# Substitutions in an antibody Fv against Treponema ClpS

The target was the ATP-dependent Clp protease adapter protein ClpS from Treponema: MDGDGKNSFGMDDSSDVSVDFELPPRFKVVFLNDDFTTKDFVVYVLMKVFHRSEADAAMIMEKVHKTGRGVAGVYDYDMAATRAQMAMSAARENGFPLKCKLEKE

The starting antibody Fv was: VH: QVQLVQSGAEVKKPGSSVKVSCKASGGTFNNVFIHWVRQAPGQGLEWMGEIIPTADITDYNQRFKGRVTITADESTSTAYMELSSLRSEDTAVYYCARSRLRINQPGFDIWGQGTLVTVSS VL: DIVMTQTPLSLSVTPGQPASISCRSSQSLPLLLGNYFFHWYLQKPGQSPQLLIYEASNRYSGVPDRFSGSGSGTDFTLKISRVEAEDVGVYYCMQNLVSPITFGQGTKLEIK

Predicted complex (target, then binder):
């Protein structure tokens, strides 16, 4: 959506309403490494919940493994929170303790 | 135990839209995908898209780009597929199907009975 | 898109004889935790498809043991050791890891 914060969103006193051109903040969904969540499950959830390609999911999984963290995707707050929650719910359903956090971009 | 029951057959004119429902009974929508698959007369199966109903996360077959909207109402355990700008080629049986959001046993293990949509001028 | 190609597209079998259906994917299917996201379905006349074999080789609940699946990489096979009248229908392979989810064209099995 173009123009979040572009048109008359603020309370103003005239037809020349001043609207801040501030895009909605975006949030990274960050996967955190642990000793129990398998590499294959990380690839699976990146593909099925975050819609990452097989190649990108593998690259992100390796970054989580090697550096301790990796960015699964970037979304507005509501979508980021929802995807993080769904990823962790899927992990629990599959017997894994995967943790995600949100970081402002 | 879990059953998927779909709405009844529809006859539509070209250019209109159709919305098919798929109600899950005997189970929850937790940690599942609901898929929509169509089958034109005498033809094979074609995946249209999916939703994770509890998260409202959708993925669509790009072939239907912009014409398919998949939604869900968790409170009624019902998924919906809306296909717009109907053409005669959209005449088909539309199925909903479930898979678990699991790395094990990810097949479509439960299918609805199908909904015939006929598009004719 | 991953194209799933079934052969043959039609099969006419004398009751009691074996049948074999091949499905080839246009690219190697990934293994995750030792599982292929590859499945076989049977659509009997006038019915919805039903899951027959999941993860390439596992029979779904209630499926007779005359059905077996095998394969790896790009090549998958469904075998029926002795075809029965109730086996008539269209068989579909499917992969469901890589979006979009794709089916084979179908193999129609008939009794001759």
């Amino acid at each position: 959506m173009d123009g979040d914060g572009k048109n008359s969103f603020g309370m103003d006193d005239s037809s020349d309403v001043s609207v801040d051109f501030e895009l909605p903040p975006r949030f990274k969904v960050v996967f955190l490494n642990d000793d129990f969540t398998t590499k294959d499950f990380v690839v699976y959830v990146l593909m099925k919940v975050f819609h990452r390609s097989e190649a990108d999911a593998a690259m992100i999984m390796e970054k989580v493994h090697k550096t301790g963290r990796g960015v699964a995707g970037v979304y507005d707050y509501d979508m980021a929170a929802t995807r993080a929650q769904m990823a962790m719910s899927a992990a629990r359903e599959n017997g894994f303790p995967l943790k995600c956090k949100l970081e402002k971009e | 135990q879990v059953q998927l029951v779909q709405s009844g057959a529809e006859v539509k004119k070209p250019g209109s839209s159709v919305k098919v429902s798929c109600k899950a009974s005997g189970g929850t929508f937790n940690n599942v995908f609901i898929h929509w698959v169509r089958q034109a007369p005498g033809q094979g199966l074609e995946w249209m898209g999916e939703i994770i109903p509890t998260a409202d996360i959708t993925d669509y077959n790009q072939r239907f780009k912009g014409r398919v909207t998949i939604t869900a109402d968790e409170s009624t355990s019902t998924a919906y597929m809306e296909l717009s700008s109907l053409r005669s080629e959209d005449t088909a049986v539309y199925y909903c199907a479930r898979s678990r959001l699991r790395i094990n046993q990810p097949g479509f293990d439960i299918w609805g009975q199908g909904t015939l949509v006929t598009v004719s001028s | 898109d991953i194209v799933m190609t079934q052969t043959p597209l039609s099969l006419s079998v004398t009751p009691g004889q074996p049948a074999s259906i091949s499905c080839r994917s246009s690219q190697s299917l990934p293994l995750l935790l030792g599982n292929y996201f590859f499945h076989w379905y049977l659509q009997k006349p006038g019915q919805s498809p039903q899951l027959l074999i999941y993860e390439a080789s596992n029979r779904y609940s209630g499926v007779p043991d005359r059905f077996s699946g095998s394969g790896s990489g790009t090549d998958f096979t469904l075998k029926i050791s002795r075809v029965e009248a109730e086996d008539v229908g269209v068989y579909y392979c499917m992969q469901n890891l890589v979006s979009p989810i794709t089916f084979g064209q179908g193999t129609k099995l008939e009794i001759k």

Numbering runs sequentially along each chain, not by an antibody scheme. Binder residues carry VH or VL, and all other numbered residues belong to ClpS. Every structure and outcome here was computed, with no measured affinity behind it.

The site was largely helical. VL Leu32, VL Phe37, VH Leu101 and VH Ile103 surrounded Tyr44, while VH Phe33 and VL Asn96 met Lys48. On another helix, VH Ile52, VH Ala55 and VH Ile57 covered Met86, and VH Arg102 formed a salt bridge with Glu93. Each trial was built on the best design so far, called the current lead.

## Trial 1: VH Asn31Pro + VH Ile57Leu + VL Leu31Ile + VL Leu32Pro

This variant scored far below the starting design. VH Asn31 had hydrogen-bonded to Ser89, VH Ile57 had rested on Arg83 and Met86, and VL Leu32 had covered Asp40, Val43 and Tyr44. No reliable complex emerged. Proline restricts the backbone and removes its amide hydrogen, so either new proline may have distorted a contact loop.

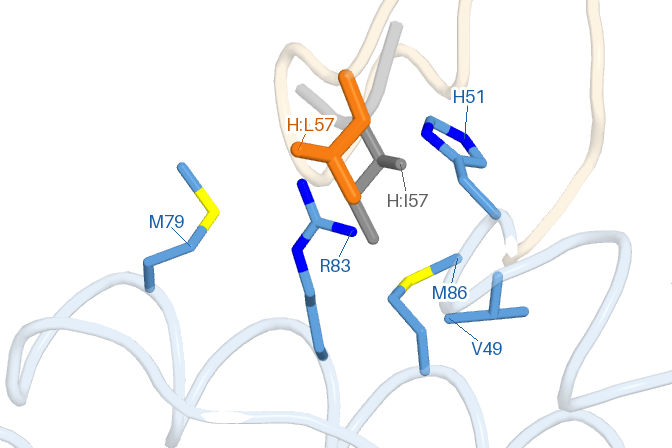
VH Ile57Leu near Arg83 and Met86, with the old side chain gray, the new one orange and target residues blue. Here and below, any dashes link polar atoms that lie close in one sampled model; the description keeps to bonds found in a majority of the models.

## Trial 2: VH Asp59Leu + VH Leu101Ile + VH Ile103Thr

Predicted affinity fell sharply. VH Leu101 had nestled among Tyr44, Val49, Met86 and Ala90, VH Ile103 had met Asp40 and Tyr44, and VH Asp59 had touched His51. The variant could not be placed with confidence. Shifted branching and a smaller, polar threonine plausibly spoiled the hydrophobic fit of CDR-H3.

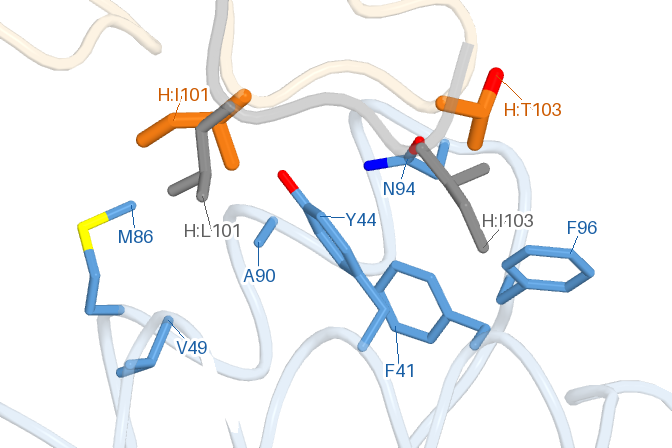
VH Leu101Ile + VH Ile103Thr overlaid on the earlier pose, near Tyr44, Met86 and Asn94.

## Trial 3: VH Asn31Asp + VL Leu31Phe + VL Ile101Glu

The design underperformed badly in silico. VL Glu101 and the unchanged VH Glu50 gained salt bridges with Lys48, while VL Phe31 only grazed Asp40, as leucine had. VH Asp31 kept the Ser89 hydrogen bond but brought negative charge close to Glu93. That repulsion, or the cost of burying charges, may have outweighed the new pairings.

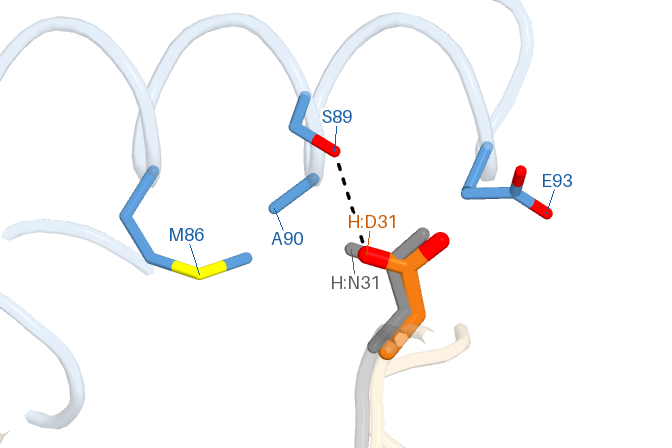
VH Asn31Asp beside Ser89 and Glu93.

## Trial 4: VH Arg102Asp + VH Asn104Thr + VL Leu32Val + VL Leu33Met

These substitutions were predicted to weaken binding greatly, and left the binding mode uncertain. Aspartate could not reproduce the salt bridge from VH Arg102 to Glu93 and might have repelled that residue. The shorter VL Val32 may also have lost reach toward Val43 and Tyr44.

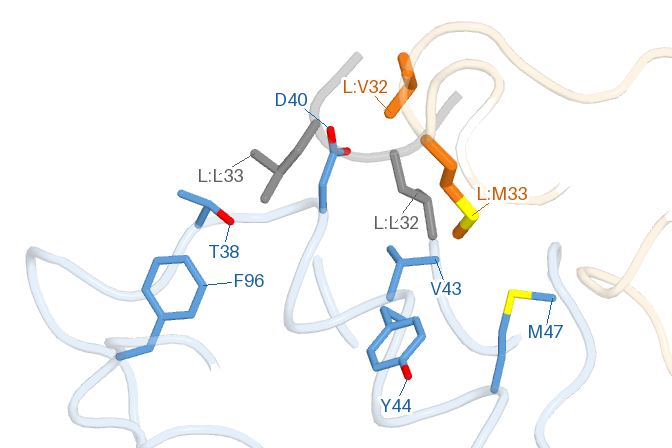
VL Leu33Met + VL Leu32Val overlaid on the earlier pose, near Thr38, Asp40, Val43 and Tyr44.

## Trial 5: VH Arg100Lys + VH Asn104Asp + VL Leu33Glu

Predicted affinity rose, and all three substitutions passed into the current lead. VL Glu33 retained leucine's packing against Thr38 and Asp40 and its backbone hydrogen bond to Asp40, then added a side-chain hydrogen bond to Thr38. VH Lys100 only brushed Tyr44, like the arginine, and VH Asp104 lost a marginal contact with Asn94.

Elsewhere, VH Leu101 left Tyr44 and VH Arg102 lost its salt bridge, though it hydrogen-bonded to the Glu93 backbone. A polar partner for Thr38 may have helped, but its contribution was not isolated.

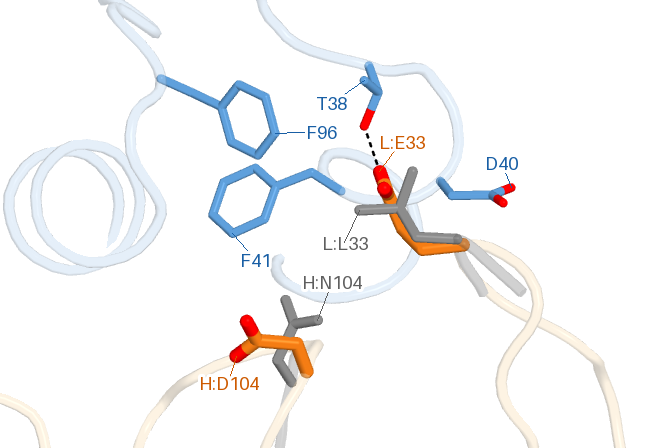
VL Leu33Glu + VH Asn104Asp with Thr38, Asp40, Phe41 and Phe96.

## Trial 6: VH Lys100Tyr + VH Arg102Ser + VL Glu33Asp

The result scored far below the new lead, with no trustworthy pose. VH Ser102 was probably too short to lie along Glu93 as arginine had, and VL Asp33 may have fallen short of Thr38. VH Tyr100 also added bulk where lysine had hardly met the target.

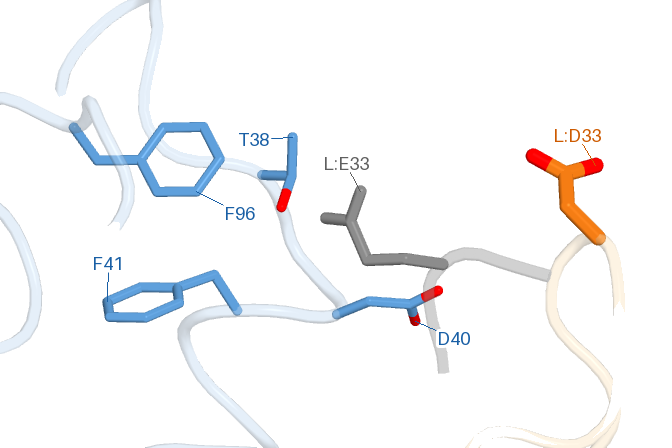
VL Glu33Asp overlaid on the earlier pose, near Thr38 and Asp40.

## Trial 7: VH Ile52Met + VH Lys100Tyr + VH Ile103Leu

Predicted affinity was much lower, and the Fv docked differently. VH Met52 skimmed Asn33 instead of covering Met86, and VH Tyr100 found no stable partner. VH Leu103 exchanged isoleucine's Tyr44 and Asn94 contacts for Gly95, Phe96 and a backbone hydrogen bond to Arg92. Preserving hydrophobicity without preserving shape appeared insufficient.

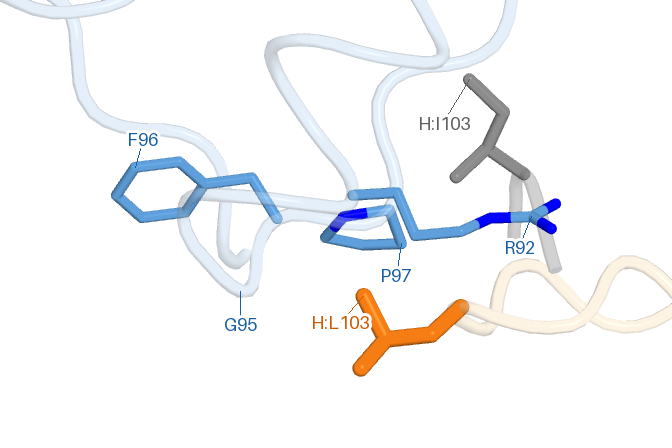
VH Ile103Leu near Arg92, Gly95 and Phe96, with the old binder overlaid on the new pose.

## Trial 8: VL Leu31Asn + VL Leu97Glu + VL Ile101Glu

This set underperformed the current lead by a wide margin in silico. The pose shifted, with VL Glu101 pairing with Lys99 and neither VL Asn31 nor VL Glu97 holding a lasting contact. VL Leu97 had leaned on Met47, a nonpolar side chain that probably suited a carboxylate poorly.

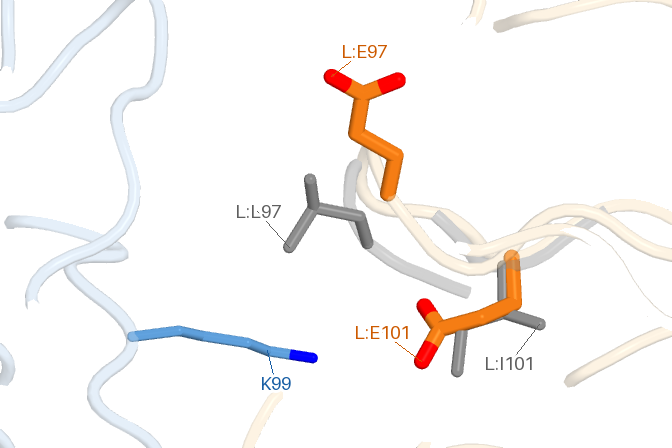
VL Leu97Glu + VL Ile101Glu with Lys99, the old binder overlaid on the new pose.

## Trial 9: VH Asn31Tyr + VH Phe33Glu + VH Arg102Tyr + VL Phe37Leu

Predicted affinity fell steeply, and no dependable complex was found. The substitutions removed the VH Phe33 ring from Lys48 and the VL Phe37 ring from Tyr44, and replaced the side chains bonding to Ser89 and Glu93. Glutamate could in principle pair with Lys48, but any such benefit seemed too small to compensate.

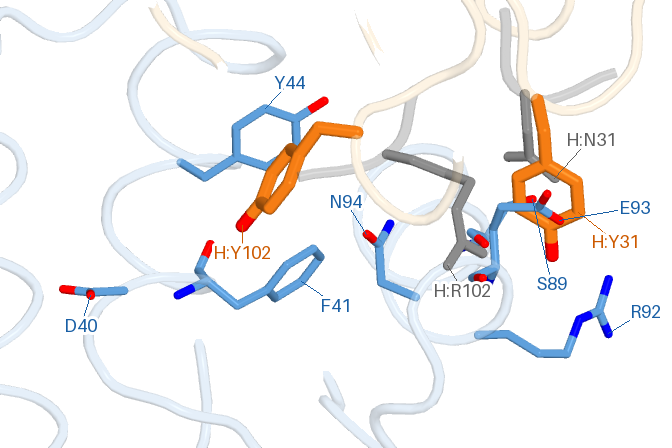
VH Arg102Tyr + VH Asn31Tyr overlaid on the earlier pose, near Tyr44, Ser89 and Glu93.

## Trial 10: VH Phe33Tyr + VH Arg102Lys + VL Leu32Ile + VL Leu97Pro

The combination scored far below the current lead and gave no convincing pose. Three substitutions were conservative, although they altered contacts with Lys48, Glu93 and the Val43 region. VL Leu97Pro was the most drastic, replacing the partner of Met47 and constraining CDR-L3, which made it a plausible but unproven cause.

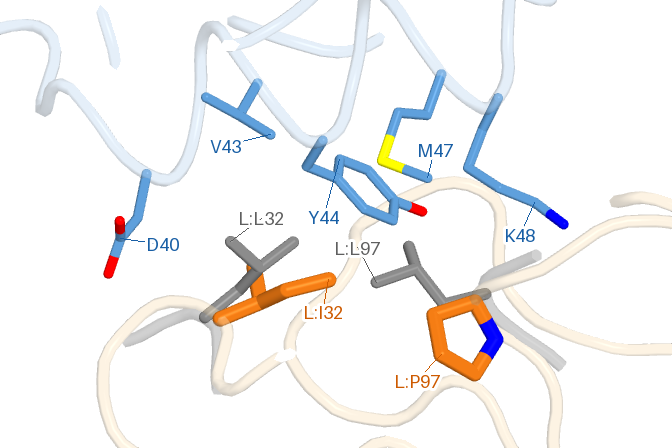
VL Leu32Ile + VL Leu97Pro overlaid on the earlier pose, near Val43, Tyr44 and Met47.

## Trial 11: VH Arg102Lys + VL Glu33Leu + VL Phe37Pro

Binding was predicted to weaken severely, and the docking was unresolved. VL Glu33Leu gave up the side chain that bonded to Thr38, but merely restored a residue the starting complex had accommodated. VL Phe37Pro looked more damaging, since it removed an aromatic neighbour of Tyr44 and could have bent CDR-L1.

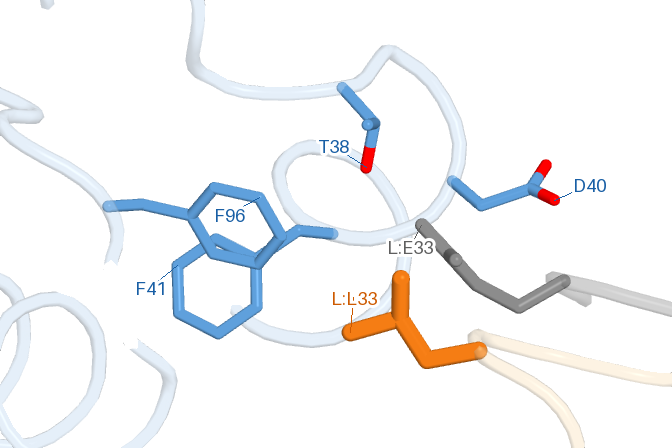
VL Glu33Leu near Thr38 and Asp40.

## Trial 12: VH Asp56Gly + VL Pro30Glu + VL Phe38Leu + VL Asn58Lys

This variant outperformed the current lead in silico, and all four substitutions were carried forward. VL Pro30 had rested against Glu54, whereas VL Glu30 only grazed it. The other three positions had no persistent target contact before or after.

Nearby, VL Leu31 gained packing against Val43 and Tyr44, while VL Leu32 left Tyr44 and VL Glu33 lost Thr38. CDR-L1 may have settled into a better fit, but the substituted residues' own contacts did not explain the gain.

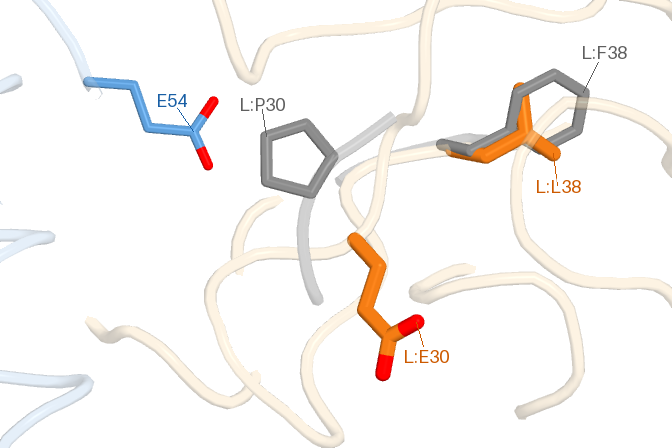
VL Pro30Glu + VL Phe38Leu with Glu54.

## Trial 13: VH Asn31Ser + VH Ile52Val + VH Asp59Glu

Predicted affinity was far lower than the new lead's. VH Ser31 stayed against Glu93 but lacked the Ser89 hydrogen bond, while VH Val52 and VH Glu59 kept Met86 and His51, respectively. Elsewhere, VH Leu101 replaced VH Ile57 on Met86, VL Leu31 lost Tyr44 and VL Leu32 lost Val43. Small losses may have added up, despite new CDR-L1 contacts with Lys39 and Asp40.

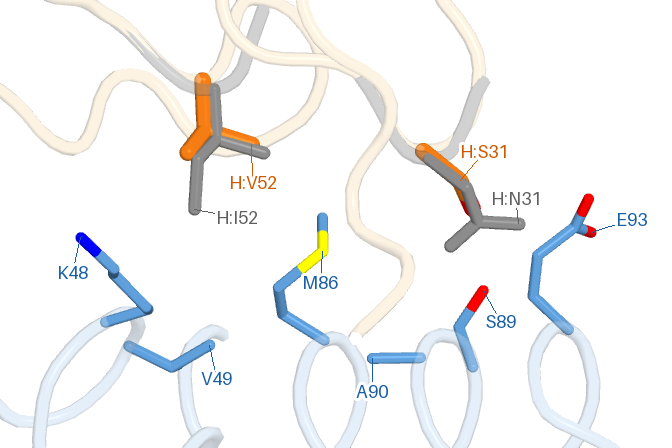
VH Asn31Ser + VH Ile52Val near Met86, Ser89 and Glu93.

## Trial 14: VH Ile52Tyr + VH Arg102Tyr + VH Ile103Met + VL Leu31Met

The design scored far below the current lead, with no credible placement. VH Ile103 had fitted against Asp40, Phe41 and Tyr44, and VL Leu31 against Val43, Tyr44 and Glu54. Flexible methionines may have filled those spaces less well, and the tyrosines may have crowded Met86 and Glu93.

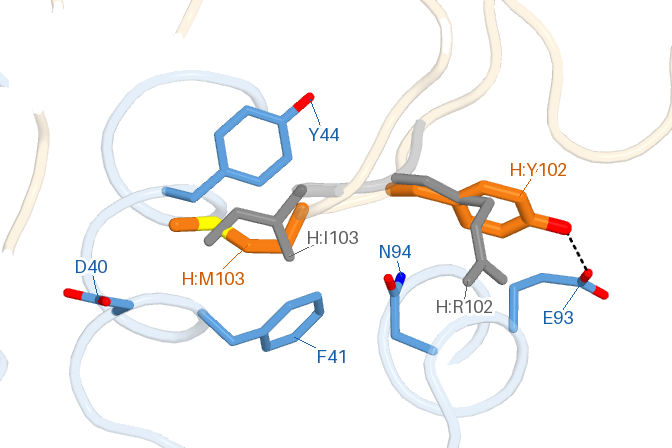
VH Ile103Met + VH Arg102Tyr near Phe41, Tyr44, Glu93 and Asn94.

## Trial 15: VH Thr54Trp + VH Ile103Phe + VL Glu33His

A large fall in predicted affinity followed. VH Trp54 spread over Gln85 and Met86, where threonine had made little contact, and VH Leu101 also reached Met86. VL His33 remained peripheral. VH Phe103 kept Phe41 and Tyr44 but lost Asp40 and the backbone hydrogen bond to Asn94, suggesting that the larger ring displaced the loop.

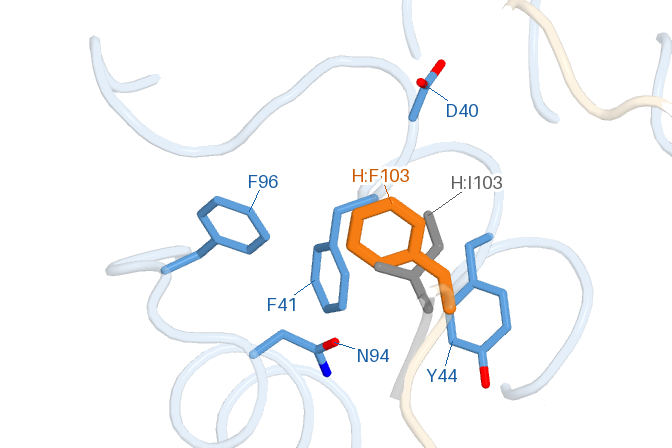
VH Ile103Phe among Asp40, Phe41, Tyr44 and Asn94.

## Trial 16: VH Leu101Phe + VH Ile103Ala + VL Leu31Asp

These substitutions underperformed heavily in silico, leaving no reliable structure. VH Phe101 added bulk where leucine had met Ala90, VH Ala103 removed most of the side chain against Phe41 and Tyr44, and VL Asp31 put an acid at a position facing Val43 and Glu54. Any of them could have hurt.

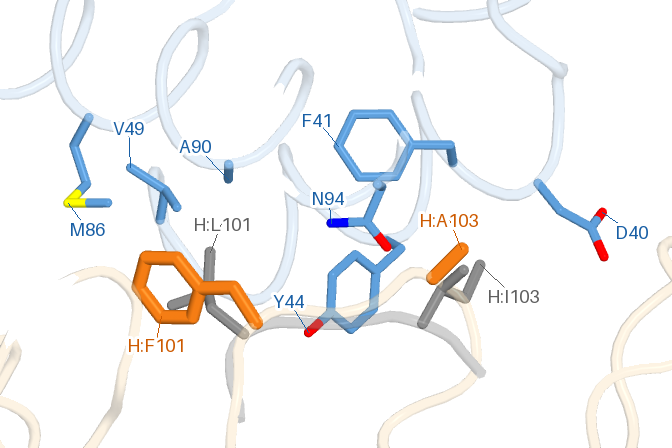
VH Leu101Phe + VH Ile103Ala overlaid on the earlier pose, near Phe41, Tyr44 and Ala90.

## Trial 17: VH Asn30Ser + VH Asn31Leu + VH Arg102Lys + VL Glu30Asn

Predicted affinity was essentially unchanged, so the current lead stayed. VH Lys102 reproduced arginine's contacts with Tyr44, Glu93 and Asn94, and VH Leu31 traded the Ser89 hydrogen bond for packing. VH Ser30 and VL Asn30 made little or no contact.

Lysine therefore seemed an unlikely sole cause of the drops in trials 10 and 11. VL Leu31 also lost Tyr44 and VL Leu32 lost Val43, so those same losses were probably not enough to explain trial 13.

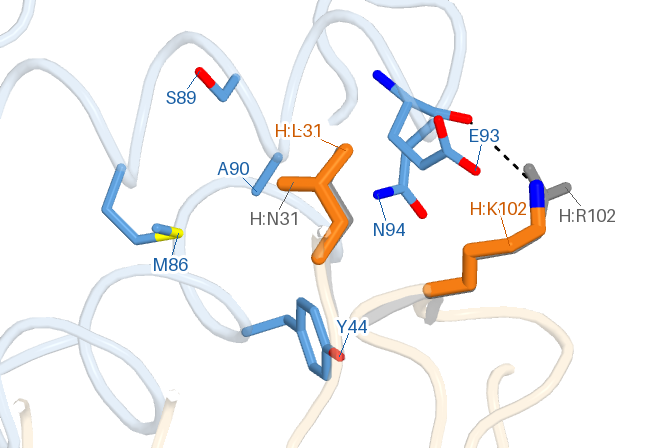
VH Arg102Lys + VH Asn31Leu near Tyr44, Ser89, Glu93 and Asn94.

## Trial 18: VH Asn31Arg + VH Asp59Tyr + VH Leu101Ala + VL Glu33Tyr

The variant scored far below the current lead. VH Arg31 added a salt bridge to Glu93, VL Tyr33 engaged Lys39 and Asp40, and VH Tyr59 kept His51. However, VH Ala101 lost the Ala90 packing, retaining only its backbone bond to Asn94, and the CDR-L1 losses of trial 17 recurred. A cavity left by the leucine was one plausible explanation.

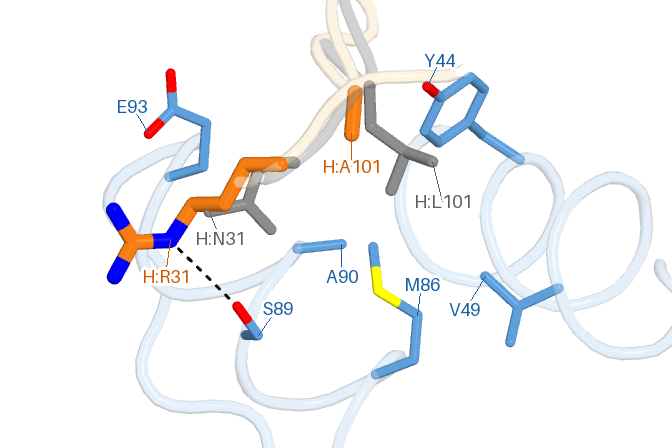
VH Leu101Ala + VH Asn31Arg near Met86, Ala90 and Glu93.

## The final design and what ClpS wanted

The best design came from trial 12 and scored far above the start, with a confidently predicted interface. It carried VH Asp56Gly + VH Arg100Lys + VH Asn104Asp + VL Pro30Glu + VL Leu33Glu + VL Phe38Leu + VL Asn58Lys.

Its sequence was: VH: QVQLVQSGAEVKKPGSSVKVSCKASGGTFNNVFIHWVRQAPGQGLEWMGEIIPTAGITDYNQRFKGRVTITADESTSTAYMELSSLRSEDTAVYYCARSKLRIDQPGFDIWGQGTLVTVSS VL: DIVMTQTPLSLSVTPGQPASISCRSSQSLELLEGNYFLHWYLQKPGQSPQLLIYEASKRYSGVPDRFSGSGSGTDFTLKISRVEAEDVGVYYCMQNLVSPITFGQGTKLEIK

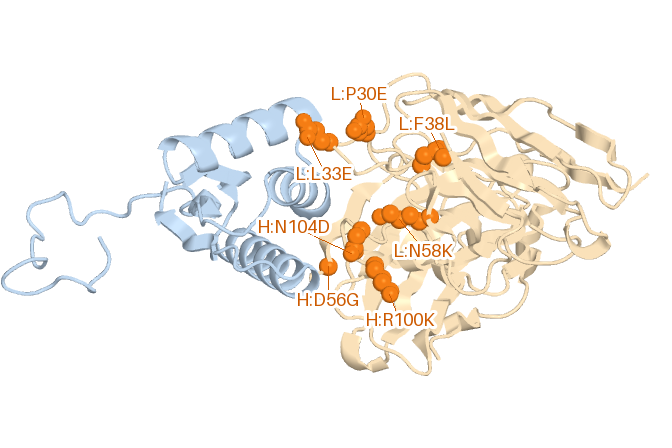
The final complex, with ClpS pale blue, the Fv pale orange and side chains that differ from the start as orange spheres.

The predictions favored a closely fitted hydrophobic core, with VH Ile103, VL Leu31 and VL Phe37 around Tyr44, VL Leu32 on Val43 and VH Leu101 on Ala90. Aliphatic side chains at VH 52, VH 55 and VH 57 covered Met86, VL Leu97 met Met47, and the VH Phe33 ring lay against Lys48. Backbone hydrogen bonds tied CDR-H3 to Tyr44 and Asn94, and VL Asn96 to Lys48.

Near Glu93, the predictions favored a long, basic side chain at VH 102, either arginine or lysine, and tolerated asparagine or leucine at VH 31. The gains came from sets of substitutions at the rim or outside the interface that kept the core side chains.

Because substitutions always came in groups, rules for single positions remained inferences. The predictions disfavored sets that introduced prolines into contact loops, placed acids beside Glu93, or changed the size or branching of VH Leu101 and VH Ile103. An added salt bridge or a larger aromatic contact did not rescue such designs.